Substitutions in a nanobody against a PadR family regulator

The target is a PadR family DNA-binding transcriptional regulator from Clostridium gasigenes.

Target sequence: MSKEAIQFLPLTETTYLILCSLSRPLHGYGIMQQVSDVTEGRILLAPGTLYGALSKLSKDNLISTVSSVMNEDKKKNYILSTLGSEVVKLELVRLEKLLRESKILLGVNESE

Starting nanobody, numbered sequentially along its chain: EVQLVESGGGLVQPGGSLTLSCAASGSIISTYDVAWYRQAPGKKRELVAGIDTDGRTIYMDSVKGRFTISRDNAKNSVYLQMNSLRAEDTAVYYCTAVEGEEGGGAGRPYWGQGTLVTVSS

Predicted complex (target, then binder):
């Protein structure tokens, strides 16, 4: 595991879900639609929020832009970088641990 | 706490036009990111168009050039102008709003009740 990747944790829920959506290339509309779908409308991303997040994630080298040679519409596609993939994996592990720890403290069985 | 009421839906022929309105109350809509979603029976809800507090817009590909989202702060409203309507545009259209400031995309969305648009000859 990269020490560099650990420095990005914890992620906000919005940032985490954006990164998760980019395991495959997506453009901005696609990210907004997928996050809305997965959360069943609980999280709705606006253009400003999305593109601000994408700009920061690109600056931090967590995502890359991908040009489509076959597609002339000139939309930017985004995809996780290697570092971004490491960050997502670490955050998933962190959230699983946090969930387990909170269940212990609350006295809730793991079937919930 | 913002309340959203959509209006302007109805029956229209292919090629026709409608203007949907989303009137806000209880809060100033200009401080919210607003979007229109639509859902046809048996289909997933789709993001149609959005406009943020800075006026930046986004559209689904199939409506680009036909639909326009806009704000009217004086009327505390957001509009969706729909031109060149097609049968596939038939759906219930929902207005949504999310606080644009400290909400940071994590704010809770507010939803209108929806307005039905039917495109049929």
């Amino acid at each position: 595991m990269s020490k560099e990747a650990i420095q990005f944790l914890p992620l906000t829920e919005t940032t985490y879900l954006i990164l998760c959506s980019l395991s495959r290339p997506l453009h901005g509309y696609g990210i907004m639609q997928q996050v809305s779908d997965v959360t069943e409308g609980r999280i709705l991303l606006a253009p400003g929020t999305l593109y601000g997040a994408l700009s920061k994630l690109s600056k931090d080298n967590l995502i890359s832009t991908v040009s489509s040679v076959m597609n002339e519409d000139k939309k930017k596609n985004y995809i996780l970088s290697t570092l971004g993939s490491e960050v997502v994996k670490l955050e998933l592990v962190r959230l699983e641990k946090l969930l387990r720890e909170s269940k212990i403290l609350l006295g809730v069985n793991e079937s919930e | 706490e913002v309340q959203l009421v959509e209006s302007g839906g109805g029956l229209v022929q292919p090629g026709g036009s409608l203007t949907l309105s989303c009137a806000a109350s209880g809060s100033i809509i200009s401080t919210y990111d607003v979007a229109w979603y639509r859902q046809a029976p048996g289909k997933k809800r789709e993001l149609v168009a959005g406009i943020d507090t800075d006026g930046r817009t986004i559209y689904m590909d199939s409506v680009k050039g036909r639909f326009t989202i806009s704000r009217d702060n004086a009327k505390n409203s957001v509009y969706l102008q729909m031109n060149s309507l097609r049968a596939e545009d038939t759906a219930v259209y929902y207005c949504t709003a999310v606080e644009g400031e400290e909400g940071g995309g994590a704010g809770r969305p507010y939803w209108g009740q929806g307005t039905l648009v039917t495109v049929s000859s």

All structures and binding outcomes described here are computed, not measured.

Does the I58A candidate hold the target more tightly than the starting nanobody, our initial parent sequence? Seemingly not; its predicted grip loosens greatly. In the binder's CDR2 loop, Ile58 rests against the target's Tyr29, Met32 and Pro47. Alanine yields no reliable bound structure, probably because it is too small to cover this hydrophobic patch.

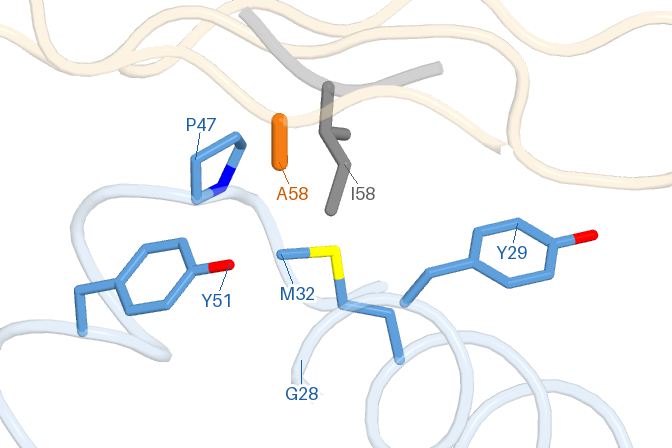
I58A near target Tyr29, Met32 and Pro47, with the old side chain gray, the new one orange and target residues blue. Throughout, dashed lines are the polar contacts of just the one model drawn; the text follows the consensus of the predictions, so the two can differ.

How does the D33L candidate bind compared with the parent sequence? Far more weakly, by prediction. Asp33 in CDR1 lies against the target's Ala46, whereas with leucine the binder cannot be placed with confidence. Added hydrophobicity alone apparently does not suit this position.

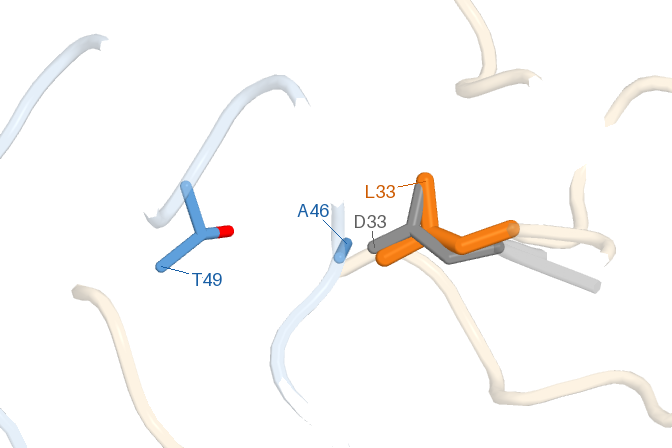
D33L beside target Ala46 and Thr49.

Say we put I58D into the binder: gain, loss, or no real change? A large predicted loss. No dependable complex emerges once Ile58 is replaced, and burying a negative charge against the target's Tyr29, Met32 and Pro47 would likely be costly.

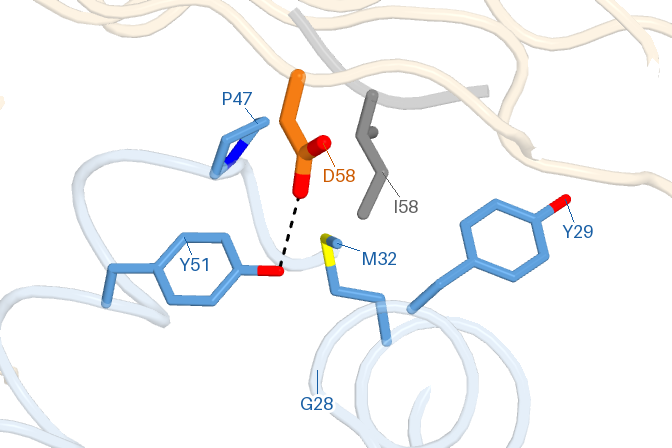
I58D among target Tyr29, Met32, Pro47 and Tyr51.

If you tried T57D with V98I, what would you anticipate? A decline in modelled binding. Binder position 57 in CDR2 loses its faint contact with target Pro47, while position 98 in CDR3 goes from grazing Leu44 to resting on Ala46. The hydrogen bond to the target's Gly48 backbone passes from binder Asp52 to Asp33, and binder Ile58 and Pro109 lose contact with Pro47 and Arg42, respectively. Neither substitution can be blamed alone.

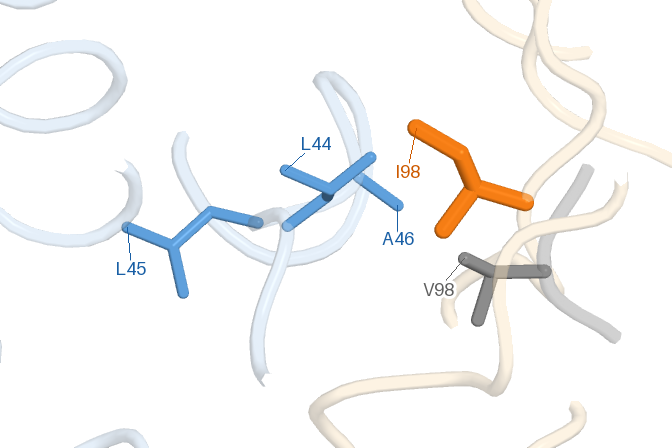
V98I next to target Leu44, Leu45 and Ala46.

A quick check on Y59W with G105E: gain, loss, or wash? A predicted gain, and both join the parent sequence. Trp59 in CDR2 only brushes target Tyr29, as tyrosine did. Glu105 in CDR3 grazes target Thr14, where glycine grazed Thr14 and Thr49. Elsewhere, binder Val98 settles against target Leu44. These modest changes do not reveal which substitution helps.

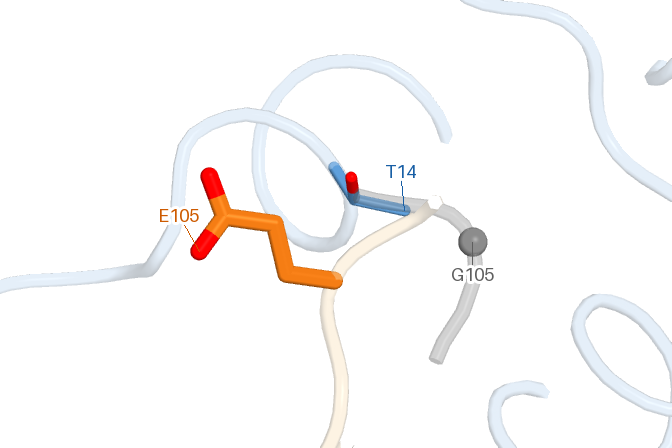
G105E near target Thr14, with the old binder laid onto the new pose.

Is binding impaired or enhanced by G104L with E105F? Severely impaired, the prediction says. In the parent sequence these CDR3 residues skim the target, Gly104 at Thr12, Thr14 and Thr15, and Glu105 at Thr14. The candidate has no convincing bound arrangement, perhaps because two bulky hydrophobic groups fit poorly beside that polar surface.

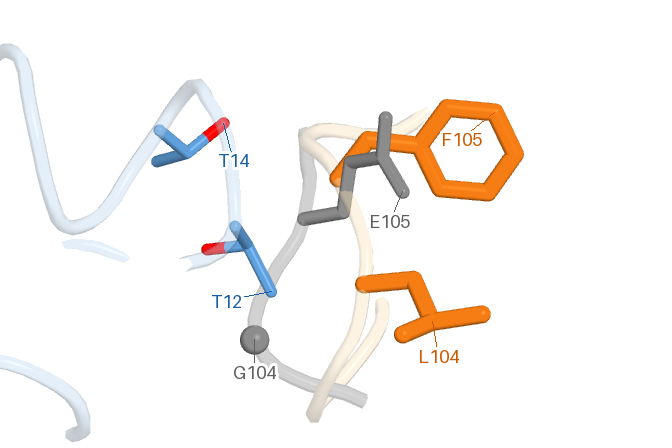
G104L and E105F near target Thr12 and Thr14.

Does the W59V candidate hold on more tightly? Seemingly not; its computed grip is much looser. Valine lacks Trp59's light touch on target Tyr29, and the binder's framework Trp111 parts from target Gly41. So little direct contact hardly explains the drop, though a large aromatic residue at 59 may support the binder's local shape.

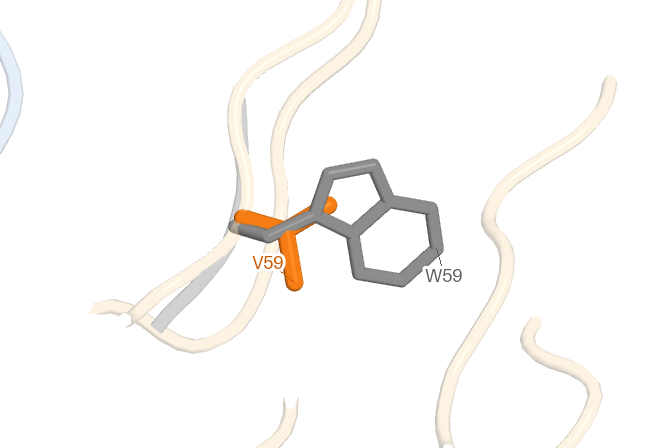
W59V, with no target residue close enough to be drawn.

How does a candidate with E101Y and P109D compare with the parent sequence? It is predicted to bind far more weakly. In CDR3, Glu101 had grazed target Thr49, and Pro109 had leaned on Arg42 and Leu44; now no trustworthy complex appears. A charge beside Leu44 could be unfavorable, but either substitution may be responsible.

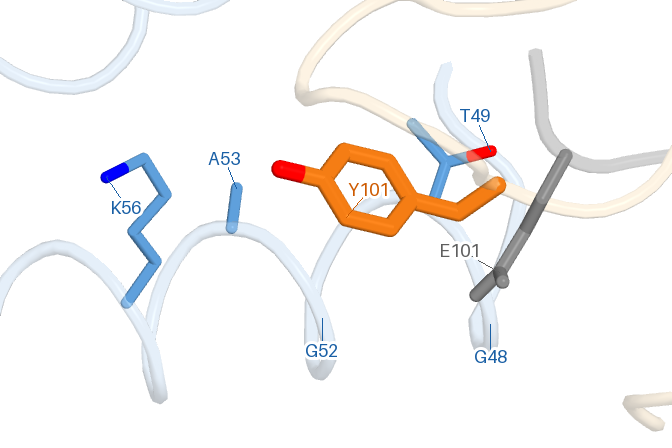
E101Y near target Gly48, Thr49, Gly52 and Lys56.

Say we engineered I58W into the binder: gain, loss, or no real change? A large computed loss. Tryptophan keeps the contacts with target Met32 and Pro47 but gives up Tyr29. Binder Asp52 also loses its hydrogen bond to Gly48, and binder Arg56 leaves Pro47 and Tyr51. The ring seems too bulky for CDR2 to stay seated.

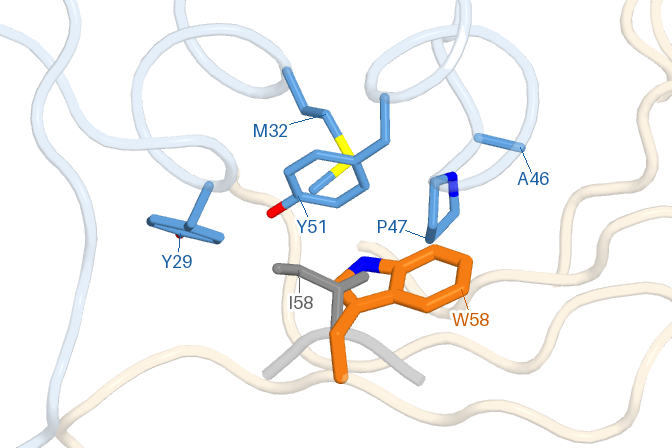
I58W among target Tyr29, Met32, Pro47 and Tyr51.

What would you anticipate from R56W together with V98W? A steep decline in predicted binding. Trp56 in CDR2 retains arginine's contacts with target Pro47 and Tyr51. Trp98 reaches beyond Leu44 to Leu45, Ala46 and Pro47, and hydrogen bonds to the Leu44 backbone. However, binder Lys44 loses its salt bridge to target Asp37, Ile58 leaves Pro47, and the Gly48 hydrogen bond shifts from Asp52 to Asp33. The new contacts may come at the expense of better ones.

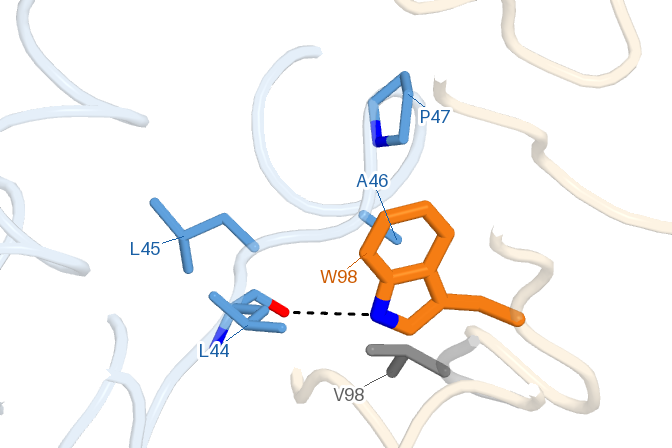
V98W alongside target Leu44, Leu45, Ala46 and Pro47.

A quick check on D33N: gain, loss, or wash? About a wash in predicted binding, so the parent sequence stays. Asparagine sits against target Ala46 just as aspartate does, suggesting that the negative charge at binder position 33 matters little.

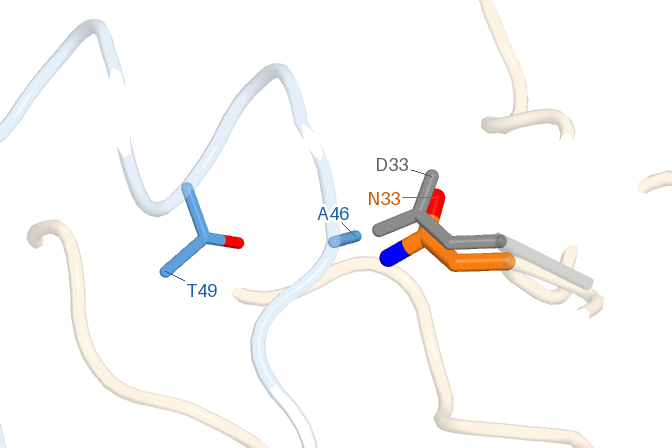
D33N beside target Ala46 and Thr49.

Is binding impaired or enhanced by W59L with E101H? Impaired, as modelled. Leu59 and His101 lose their predecessors' light contacts with target Tyr29 and Thr49. Binder Asp33 gains a hydrogen bond to Thr49 and Asp52 presses against Gly48, but Trp111 leaves target Gly41. That also happens with W59V, which hints at position 59 without clearing E101H.

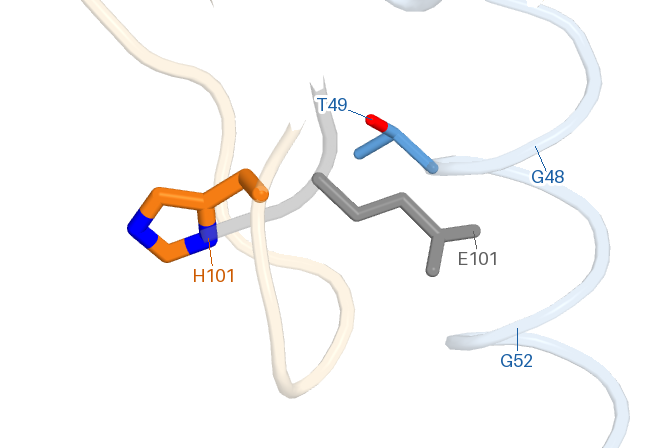
E101H near target Gly48, Thr49 and Gly52.

Does a candidate carrying D33L and I58F hold the target more tightly? Seemingly not; its predicted grip weakens sharply. Where Asp33 met target Ala46 and Ile58 met Tyr29, Met32 and Pro47, no contacts can now be assigned reliably. D33L does this by itself, so the effect of phenylalanine is unknown.

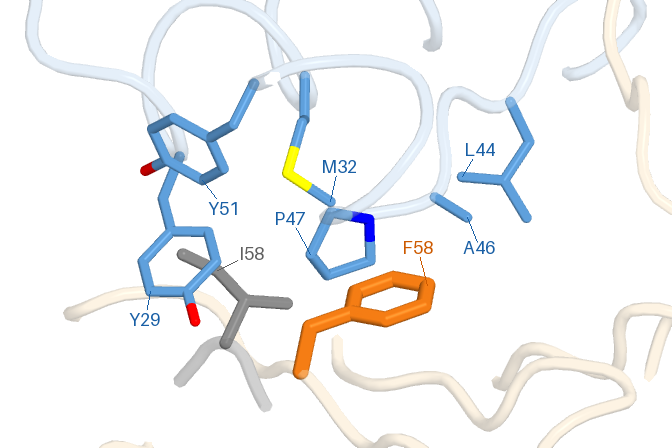
I58F among target Tyr29, Met32, Pro47 and Tyr51.

How does the candidate with T96M and V98W bind relative to the parent sequence? More weakly, by prediction. Met96 in CDR3 keeps threonine's contact with target Leu44, and Trp98 again spans Leu44 to Pro47 with a backbone hydrogen bond. In the binder's framework, though, Tyr37 leaves Leu44 and Arg45 loses its backbone hydrogen bond to Gln33. Asp52 again cedes the Gly48 bond to Asp33, as in every candidate that enlarges Val98.

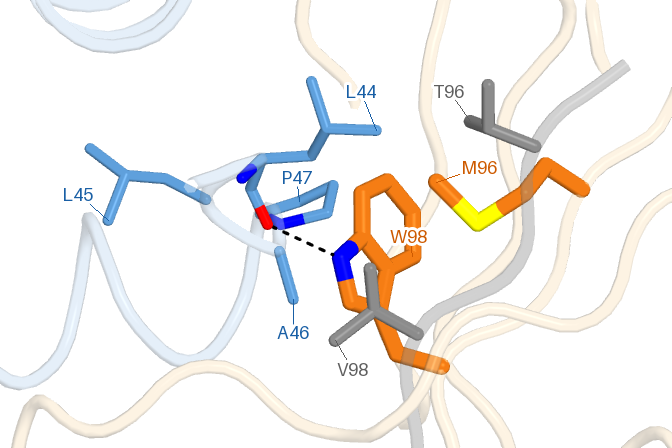
T96M and V98W alongside target Leu44, Leu45, Ala46 and Pro47.

Say we put D33Y into the binder: gain, loss, or no real change? A predicted gain, and it enters the parent sequence. Aspartate met only target Ala46, whereas tyrosine covers Leu45, Ala46 and Pro47. Binder Asp52 also gains contact with Pro47, although Arg56 leaves Tyr51. Given the result with leucine, a flat ring with a polar tip may suit this nonpolar loop better than a branched aliphatic chain.

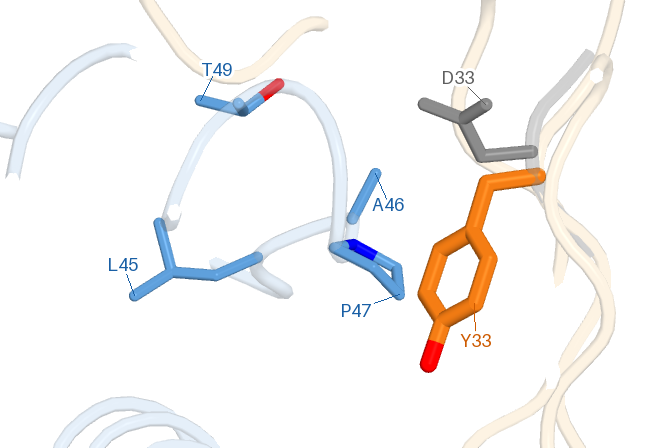
D33Y beside target Leu45, Ala46, Pro47 and Thr49.

If you tried D52Y with G104L, what would you expect? A large decline in computed binding. Tyr52 in CDR2 still meets target Pro47 but lacks aspartate's hydrogen bond to the Gly48 backbone. Leu104 rests on target Gly52, where glycine skimmed Thr14 and Thr49. Binder Tyr33 and Ile58 also slip off Leu45 and Tyr29, respectively. The lost bond is a plausible cause, but neither substitution is tested alone.

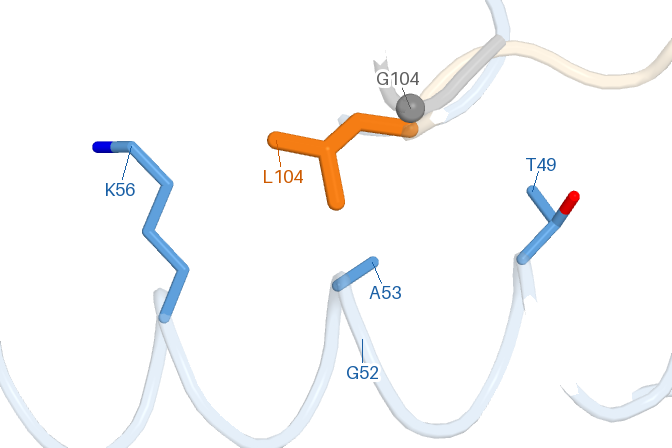
G104L near target Thr49, Gly52, Ala53 and Lys56.

A quick check on Y33F with E101K: gain, loss, or wash? A predicted loss. Phe33 keeps target Ala46 and Pro47 but not Leu45, while Lys101 grazes Thr49 as glutamate did. Binder Val98 picks up Ala46, yet Asp52 loses its Gly48 bond and Pro109 leaves Arg42. The tyrosine hydroxyl may matter, although the charge reversal at 101 could equally be the cause.

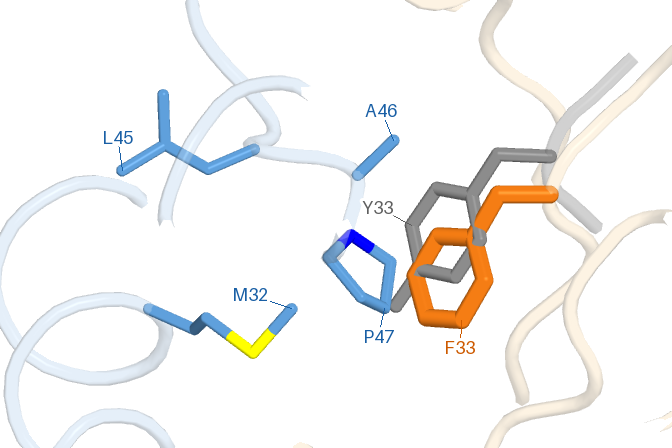
Y33F beside target Met32, Leu45, Ala46 and Pro47.

Which design is best overall? The one carrying D33Y, Y59W and G105E, which has a confidently modelled interface and is predicted to bind far better than the starting nanobody.

Final sequence: EVQLVESGGGLVQPGGSLTLSCAASGSIISTYYVAWYRQAPGKKRELVAGIDTDGRTIWMDSVKGRFTISRDNAKNSVYLQMNSLRAEDTAVYYCTAVEGEEGGEAGRPYWGQGTLVTVSS

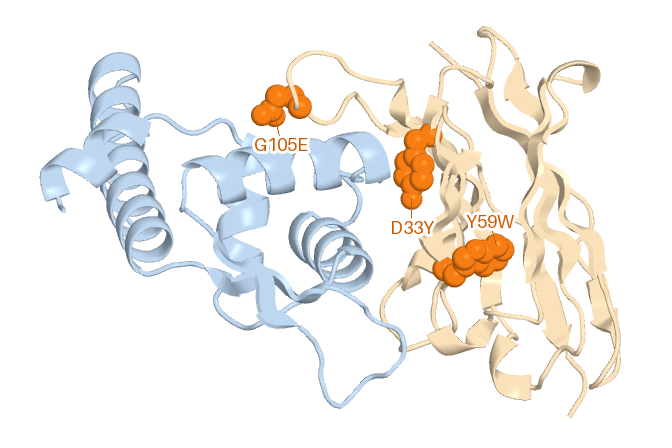
The whole final complex, with the target pale blue, the binder pale orange and the side chains from D33Y, Y59W and G105E as orange spheres.

What does this target want from a binder? The predictions favor well-fitted cover for two neighboring nonpolar surfaces. At the target's Tyr29, Met32 and Pro47, they prefer the medium-sized hydrophobic Ile58, with framework Leu47 and Met60 also meeting Tyr29. Along the target loop from Leu44 to Pro47, they favor aromatic Tyr33, while binder Tyr37, Thr96, Val98, Pro109 and Trp111 gather around Leu44.

Polar contacts surround this core. Binder Asp52 hydrogen bonds to the Gly48 backbone, the backbones of binder Arg45 and Leu47 bond to Gln33, and binder Lys44 and Asp61 form salt bridges with Asp37 and Lys75. Trp59 and Glu105 are favored as a pair, and in the final model Glu105 hydrogen bonds to target Thr12.

The predictions argue against a tiny, charged or very large residue at binder position 58, leucine at 33 and valine at 59. Less firmly, because the evidence comes from paired substitutions, they discourage added bulk at 98 or 104 and replacement of Asp52 or Pro109. They favor extra contact chiefly where the existing hydrogen bonds and hydrophobic core stay in place.